The starting design is a nanobody (VHH) modelled against a putative gamma-glutamylcyclotransferase from Desulforhopalus sp. IMCC35007, with all three CDRs on the target. Every structure here is a prediction, and each verdict on binding is computed from those models rather than measured.

Target sequence: MPNSYDMMQAMELLTSPLKFYFFPMTMSNLFTYGSLMCADIMYQVSGQQPIHQAAYLDDYFCSQMHDETYPGIAPSDGNRVKGVLYLNLDHLALSRLDSFEGEYYERKEVSVLTESCGQVLAMAYIIKPQFRHLMTGTPWNYEQFLHTGKRQFEMNYLGFTRI

Starting nanobody: QVQLVESGGGLVQAGGSLRLSCAASGYISSIFQIGWFRQAPGKEREGVAAMSWNGSQTLYADSVKGRFTISRDKGKNTVYLQMDSLKPEDTATYYCAAGTSPESPAAYDQWGQGTQVTVSS

Modelled complex:
């Protein structure tokens, strides 16, 4: 039976121009600032229970979206977004998250400040420039979402009843 | 609601091994993640190792990668930190911590009292 060491060596020998075909699925960190800050929503959407921690994204602004219970972010010098960093999501989880977020957002690499005082590279869903007119400019309020919006969001977008 | 009790600390010579245990009790179904942290005198608390409660992910600080292993006994709600090739700089109070609040951005909201590990040179 081949062991993991033999498999790694075989992959390296076979993959000089074709490495991307044999690489493990990409693992990515994800910074979240809205509904996905709730670990239960993250699990329901992504199918993963990722390790997570509090984090901040500098030079972005988190705005209420017109007629929606979910927010968007866009670059904004001097502002800071408070959120949750999820670690090591696999490709399937990211594909599910991409489908969940939909057409207004693009997934881009950002640098976030973690509770351990370190900068960490992560992906974030950022409102595409052509859809920024949908951002109201009113700061989005996570605590208000928890009190008044979460149940409606779950019924509208996740199709389940909370117990 | 979740209670965490660490055990297994002690005095060990450099190059030696210890296994720490963290027994979880109470509202276990609320746990999403669990980890080991350490704090040496005069230093800030730092993360050592963490795992998702279902076991699908594990993470390690660079300083312990390859020497420490986090694991969970599925049947006993006990989490372990196997510490091999110990160094004097591993000397610290070790804490077990759990994340239980899915809506809170706080990653670890339940903490044990800690167990001392001392590595002599």
């Amino acid at each position: 039976m081949p062991n993991s060491y033999d498999m790694m060596q075989a992959m390296e020998l076979l993959t000089s121009p074709l490495k991307f075909y044999f690489f493990p699925m990409t693992m990515s960190n994800l910074f979240t600032y809205g509904s996905l800050m709730c670990a239960d929503i993250m699990y329901q959407v992504s199918g993963q229970q990722p390790i997570h921690q509090a984090a901040y994204l500098d030079d972005y602004f988190c705005s209420q979206m017109h007629d929606e219970t979910y927010p968007g972010i866009a670059p904004s010098d001097g502002n800071r977004v408070k959120g949750v960093l999820y670690l090591n999501l696999d490709h399937l989880a990211l594909s599910r998250l991409d489908s969940f977020e939909g057409e207004y957002y693009e997934r881009k690499e950002v640098s976030v400040l973690t509770e351990s005082c370190g900068q960490v590279l992560a992906m974030a869903y950022i409102i595409k420039p052509q859809f920024r007119h949908l951002m109201t400019g009113t700061p989005w309020n996570y605590e208000q979402f928890l009190h008044t919006g979460k149940r409606q969001f779950e019924m509208n977008y996740l199709g389940f009843t909370r117990i | 609601q979740v209670q965490l009790v660490e055990s297994g600390g002690g005095l060990v010579q450099a190059g030696g091994s210890l296994r720490l245990s963290c027994a979880a009790s109470g509202y276990i179904s609320s746990i999403f993640q669990i980890g080991w942290f350490r704090q040496a005198p005069g230093k800030e608390r730092e993360g050592v190792a963490a795992m998702s409660w279902n076991g699908s992910q594990t993470l390690y600080a660079d300083s312990v990668k390859g020497r420490f292993t986090i694991s969970r006994d599925k049947g006993k709600n006990t989490v372990y930190l196997q510490m091999d090739s110990l160094k004097p700089e591993d000397t610290a109070t070790y804490y077990c911590a759990a994340g239980t609040s899915p809506e809170s951005p706080a990653a670890y909201d339940q903490w044990g009292q800690g167990t001392q590990v001392t590595v002599s040179s």

Numbering is sequential along each chain, not an antibody scheme. In CDR1, F32 rests on target Q49 and Q33 hydrogen-bonds to target H52. CDR2 covers the target loops holding Q49 to I51, L87 and N88. In CDR3, P102 pairs its backbone with target A39, E103 forms a salt bridge with target K150, and P105 sits against target M37 and Y142. Each variant builds on the current lead, the best design so far, and all substitutions are in the binder.

## Variant 1: I31→E + F32→S

In CDR1, I31 has no consistent target contact, while F32 lies against target Q49. Predicted affinity is far lower, and the starting design remains the lead. The variant has no reliable pose. Losing the aromatic ring is a plausible cause, but the added charge could also contribute.

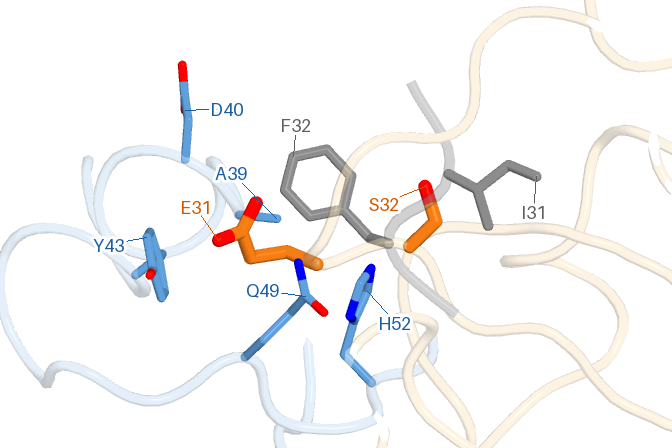
I31→E + F32→S overlaid on the starting pose near target D40, Q49 and H52, with old side chains gray, new ones orange and target residues blue. These views use one predicted model apiece and draw its polar contacts as dashes; a bond that most other predictions lack is treated as absent in the text.

## Variant 2: Q57→S + L59→I

Q57 in CDR2 touches target P50 and I51 and hydrogen-bonds to the backbone of I51, L87 and N88. Binder L59 leans on target I51 and L87. The pair is predicted to stabilize the complex and becomes the current lead. S57 keeps only I51, I59 retains both hydrophobic partners, and binder F32 gains target D40. With hydrogen bonds lost, the contacts do not readily explain the improvement.

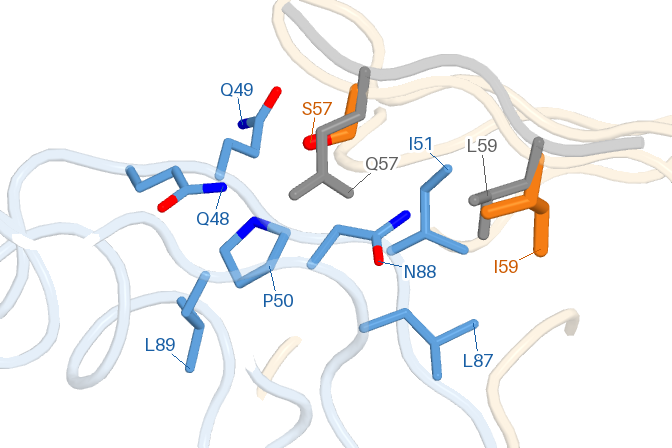
Q57→S + L59→I beside target P50, I51, L87 and N88.

## Variant 3: F32→Y + S52→G

F32 now contacts target A39, D40 and Q49, and S52 in CDR2 also meets Q49. These substitutions are expected to hurt and are dropped. Y32 loses Q49, G52 only grazes it, and binder E103 stops packing against target K150, although binder S56 gains a hydrogen bond to the Q49 backbone. Looser packing around Q49 may be responsible.

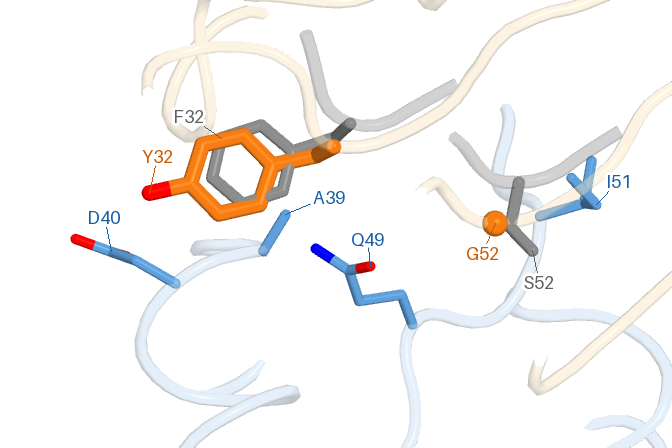
F32→Y + S52→G with target A39, D40, Q49 and I51.

## Variant 4: Q33→I + P105→D

Q33 touches target I51 and hydrogen-bonds to the side chain and backbone of H52, while P105 sits on target M37 and Y142. The combination is predicted to destabilize the complex severely, so the lead stands. No dependable pose emerges. Isoleucine cannot supply glutamine's side-chain hydrogen bonds, and aspartate brings charge to a largely nonpolar patch, so either could be the cause.

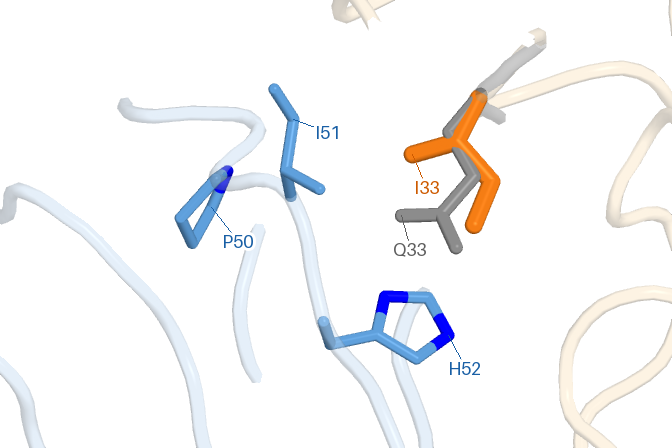
Q33→I overlaid on the lead's pose near target P50, I51 and H52.

## Variant 5: S52→L + A107→D

S52 contacts target Q49, and A107 in CDR3 lies against target H52 and Q53. Predicted affinity is much lower, and neither substitution is kept. The binder cannot be placed with confidence, perhaps because these small residues leave little room for extra bulk or charge.

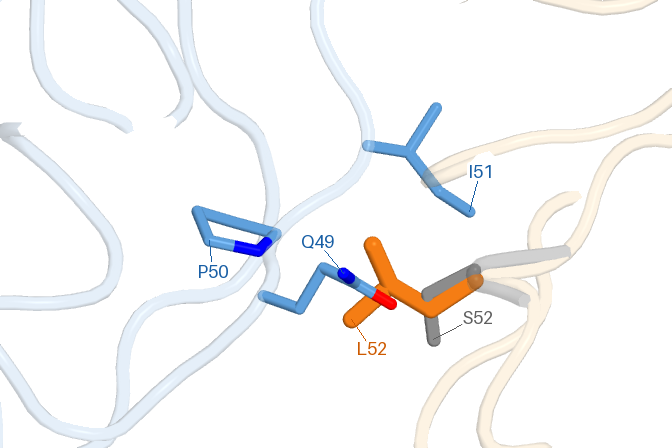
S52→L overlaid on the lead's pose beside target Q49, P50 and I51.

## Variant 6: S57→D + P102→G

S57 rests on target I51. P102 has its backbone bond to target A39 and also touches D40. This pair is expected to hurt badly and is discarded. Without a settled pose the reason is a guess: glycine may loosen CDR3, and aspartate may sit poorly against hydrophobic I51.

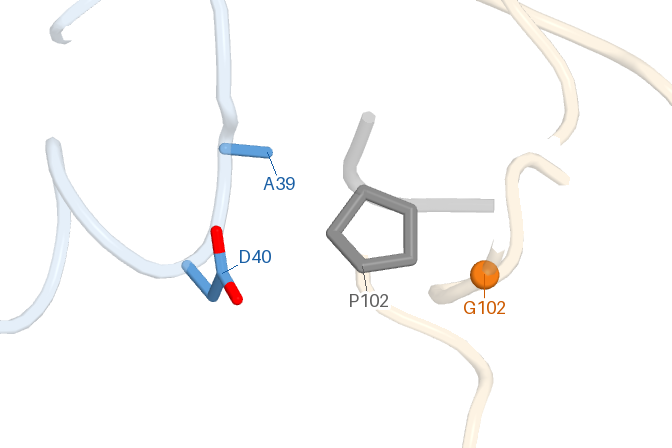
P102→G overlaid on the lead's pose with target A39 and D40.

## Variant 7: W53→N + S57→T

Within CDR2, the W53 backbone hydrogen-bonds to target Q49, and S57 touches target I51. Predicted affinity is lower, leaving the lead unchanged. T57 adds target N88, but N53 only brushes Q49, and binder F32 loses target D40 and Q49. The tryptophan may help position the neighbouring loops, though its role is not isolated.

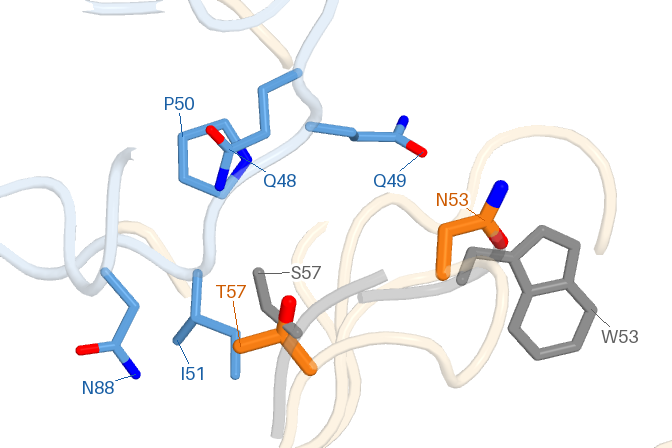
W53→N + S57→T near target Q49, I51 and N88.

## Variant 8: F32→L + Q33→Y

F32 spans target A39, D40 and Q49, while Q33 touches target I51 and hydrogen-bonds to H52. Replacing both is predicted to destabilize the complex greatly, so both stay. No convincing pose is found. Leucine offers less flat surface than phenylalanine, and tyrosine probably cannot reproduce glutamine's bonding geometry.

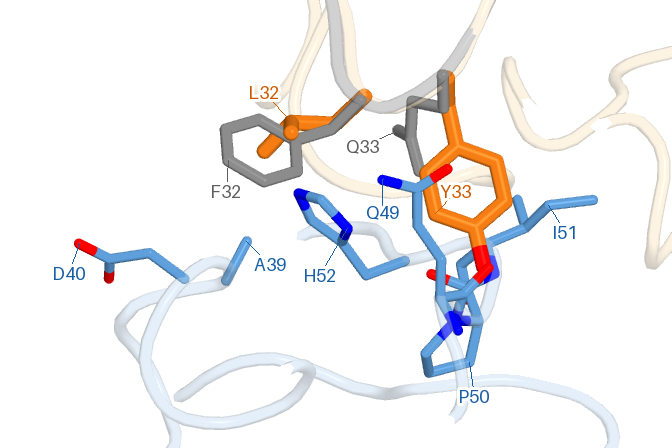
F32→L + Q33→Y overlaid on the lead's pose near target A39, D40, Q49 and H52.

## Variant 9: I31→P + Y108→R

I31 has no persistent partner, and Y108 in CDR3 only skims target I51. Predicted affinity is far lower, and the variant is set aside. Its placement is uncertain, and direct contacts do not explain the loss. Proline could distort CDR1, or the tyrosine could be supporting the shape of CDR3.

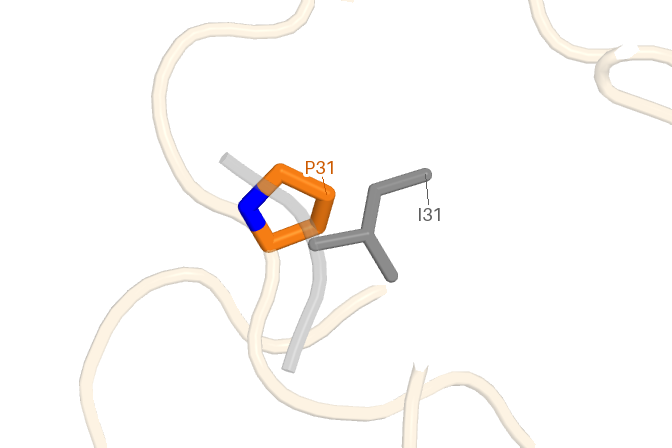
I31→P, with no target residue close enough to draw.

## Variant 10: P105→Y

P105 in CDR3 sits against target M37 and Y142. The substitution is expected to help, and this becomes the current lead. Y105 keeps both partners and extends to target K82 and G83. As the only substitution it earns the credit, probably because its ring covers surface that proline cannot reach.

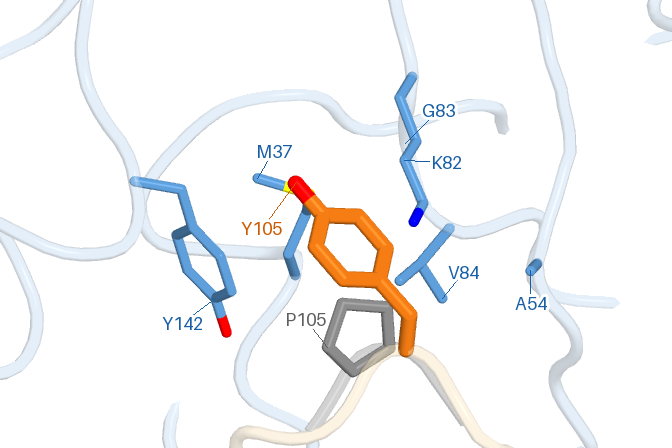
P105→Y among target M37, K82, G83 and Y142.

## Variant 11: I59→Y + P102→G

In this lead, I59 touches target I51, while P102 bonds to the backbone of target A39 and nestles against A39 and D40. Predicted affinity is lower, so the lead holds. Y59 makes only glancing contact with target I51, L87 and C117. G102 keeps the A39 bond and adds one to target Y142, but the proline's packing is gone. Poorer packing at either site could explain the result.

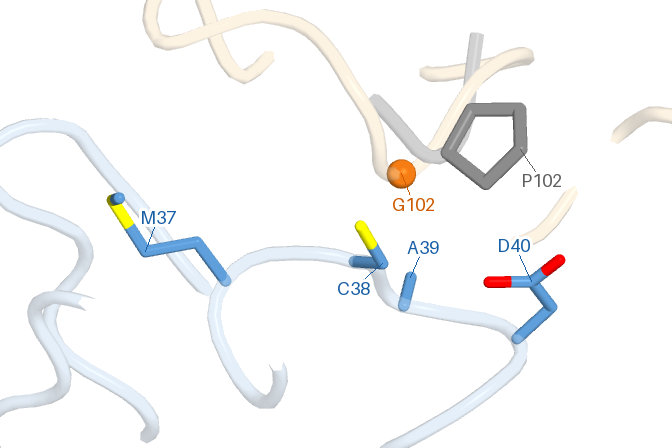
P102→G beside target M37, C38, A39 and D40.

## Variant 12: S52→R + Y105→L

S52 meets target Q49, and Y105 covers target M37, K82, G83 and Y142. Together these substitutions are expected to hurt severely, and neither carries forward. The model yields no trustworthy pose. Arginine may crowd Q49, while leucine may lack the ring's reach.

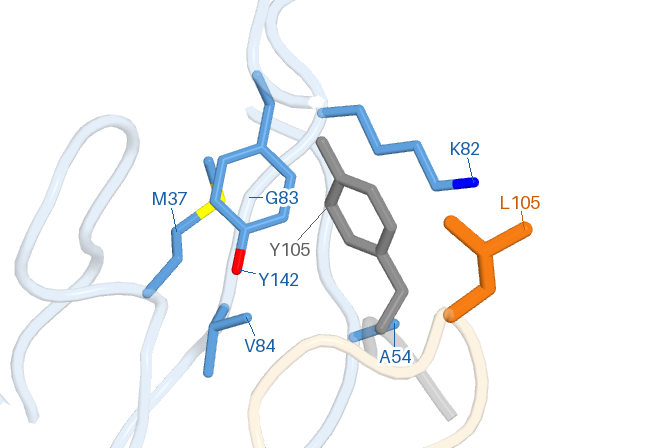
Y105→L overlaid on the lead's pose among target M37, K82, G83 and Y142.

## Variant 13: S57→Q + A106→G

S57, which touches target I51, reverts to glutamine, and A106 in CDR3 has no regular contact. Predicted affinity is higher, making this the current lead. Q57 regains target P50 and its hydrogen bonds to the I51, L87 and N88 backbone. G106 hardly meets the target, but binder Y105 gains a backbone bond with target A54 and contact with V84, while binder A107 leaves target H52 and Q53. Glycine may let CDR3 settle differently, though the restored glutamine could matter as much.

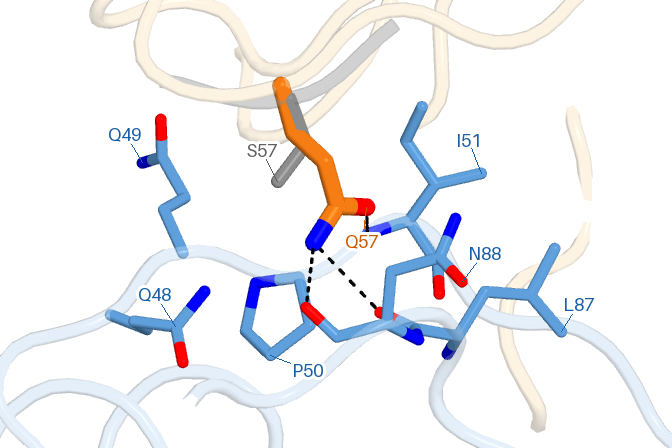
S57→Q with target P50, I51, L87 and N88.

## Variant 14: F32→Y + T58→A

F32 lies on target A39, D40 and Q49, and T58 in CDR2 just grazes target I51. The pair is predicted to stabilize the complex and takes over as lead. Y32 keeps the same partners and A58 stays peripheral, while target Q49 loses its bond to binder W53 and its packing with binder N54. The contacts leave the gain unexplained. Since F32→Y also appears in variant 3, that loss may reflect S52→G or the different background.

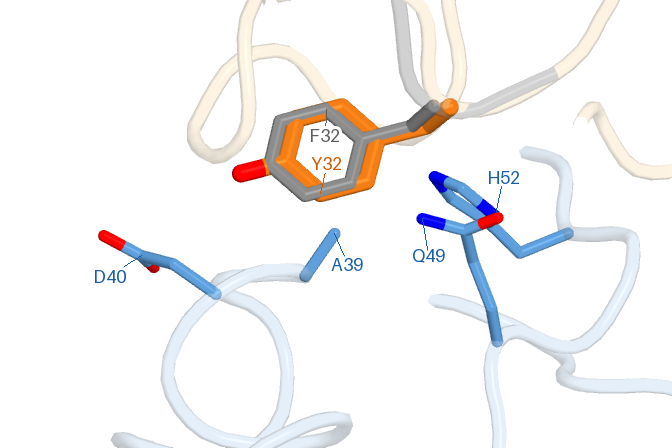
F32→Y next to target A39, D40, Q49 and H52.

## Variant 15: P102→G + Y105→D

P102 engages target A39 and D40. Y105 contacts target M37, A54, K82 to V84 and Y142. Predicted affinity is much lower, and the lead is retained. G102 loses the A39 bond, D105 keeps only K82, and binder E103 loses its salt bridge to target K150. New CDR1 and CDR2 contacts with target Y43 and Q49 apparently cannot offset a loosened CDR3.

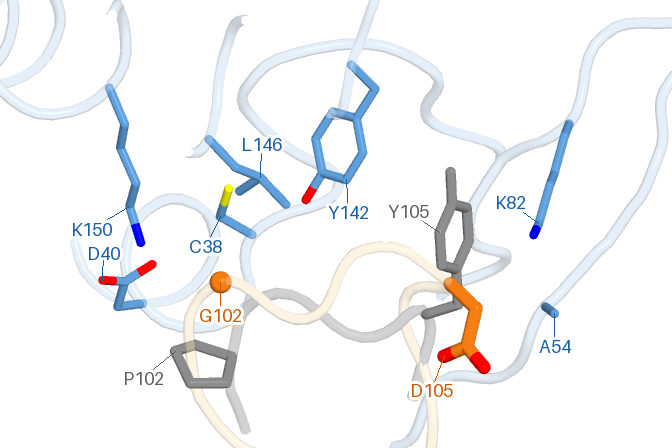
P102→G + Y105→D near target D40, A54, K82, Y142 and K150.

## What the predictions favor

The best design is variant 14, with far higher predicted affinity than the start and a confidently modelled interface. It carries F32→Y + T58→A + L59→I + P105→Y + A106→G.

Final sequence: QVQLVESGGGLVQAGGSLRLSCAASGYISSIYQIGWFRQAPGKEREGVAAMSWNGSQAIYADSVKGRFTISRDKGKNTVYLQMDSLKPEDTATYYCAAGTSPESYGAYDQWGQGTQVTVSS

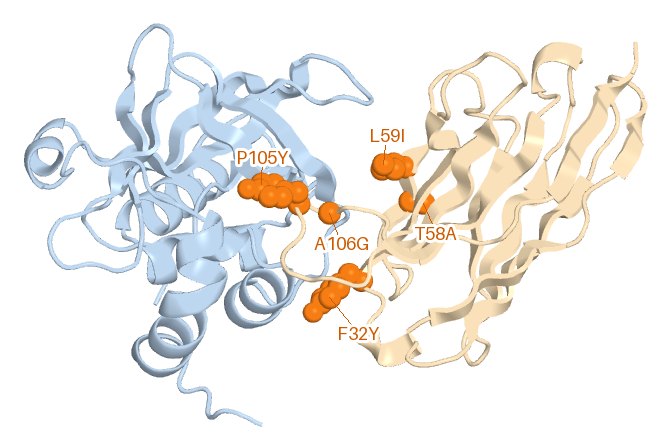
The whole final complex, with the target pale blue, the binder pale orange and side chains that differ from the start as orange spheres.

The clearest preference is for tyrosine at binder position 105, covering the target patch around M37, A54, K82 to V84 and Y142. Nearby, the models favor a rigid P102 against target A39 and D40, and an acidic E103 facing target K150. In CDR1 they favor an aromatic at 32 and a glutamine at 33 that hydrogen-bonds to target H52. In CDR2, an aliphatic residue at 59 suits target I51 and L87, and Q57 bonds to the target backbone, although serine is tolerated there.

The predictions argue against aspartate at binder positions 57, 105 or 107, glycine at 102, nonaromatic residues at 32, and the tested replacements of I31, Q33, S52, W53 and Y108. All of these warnings come from paired substitutions, so the blame on any single one is tentative.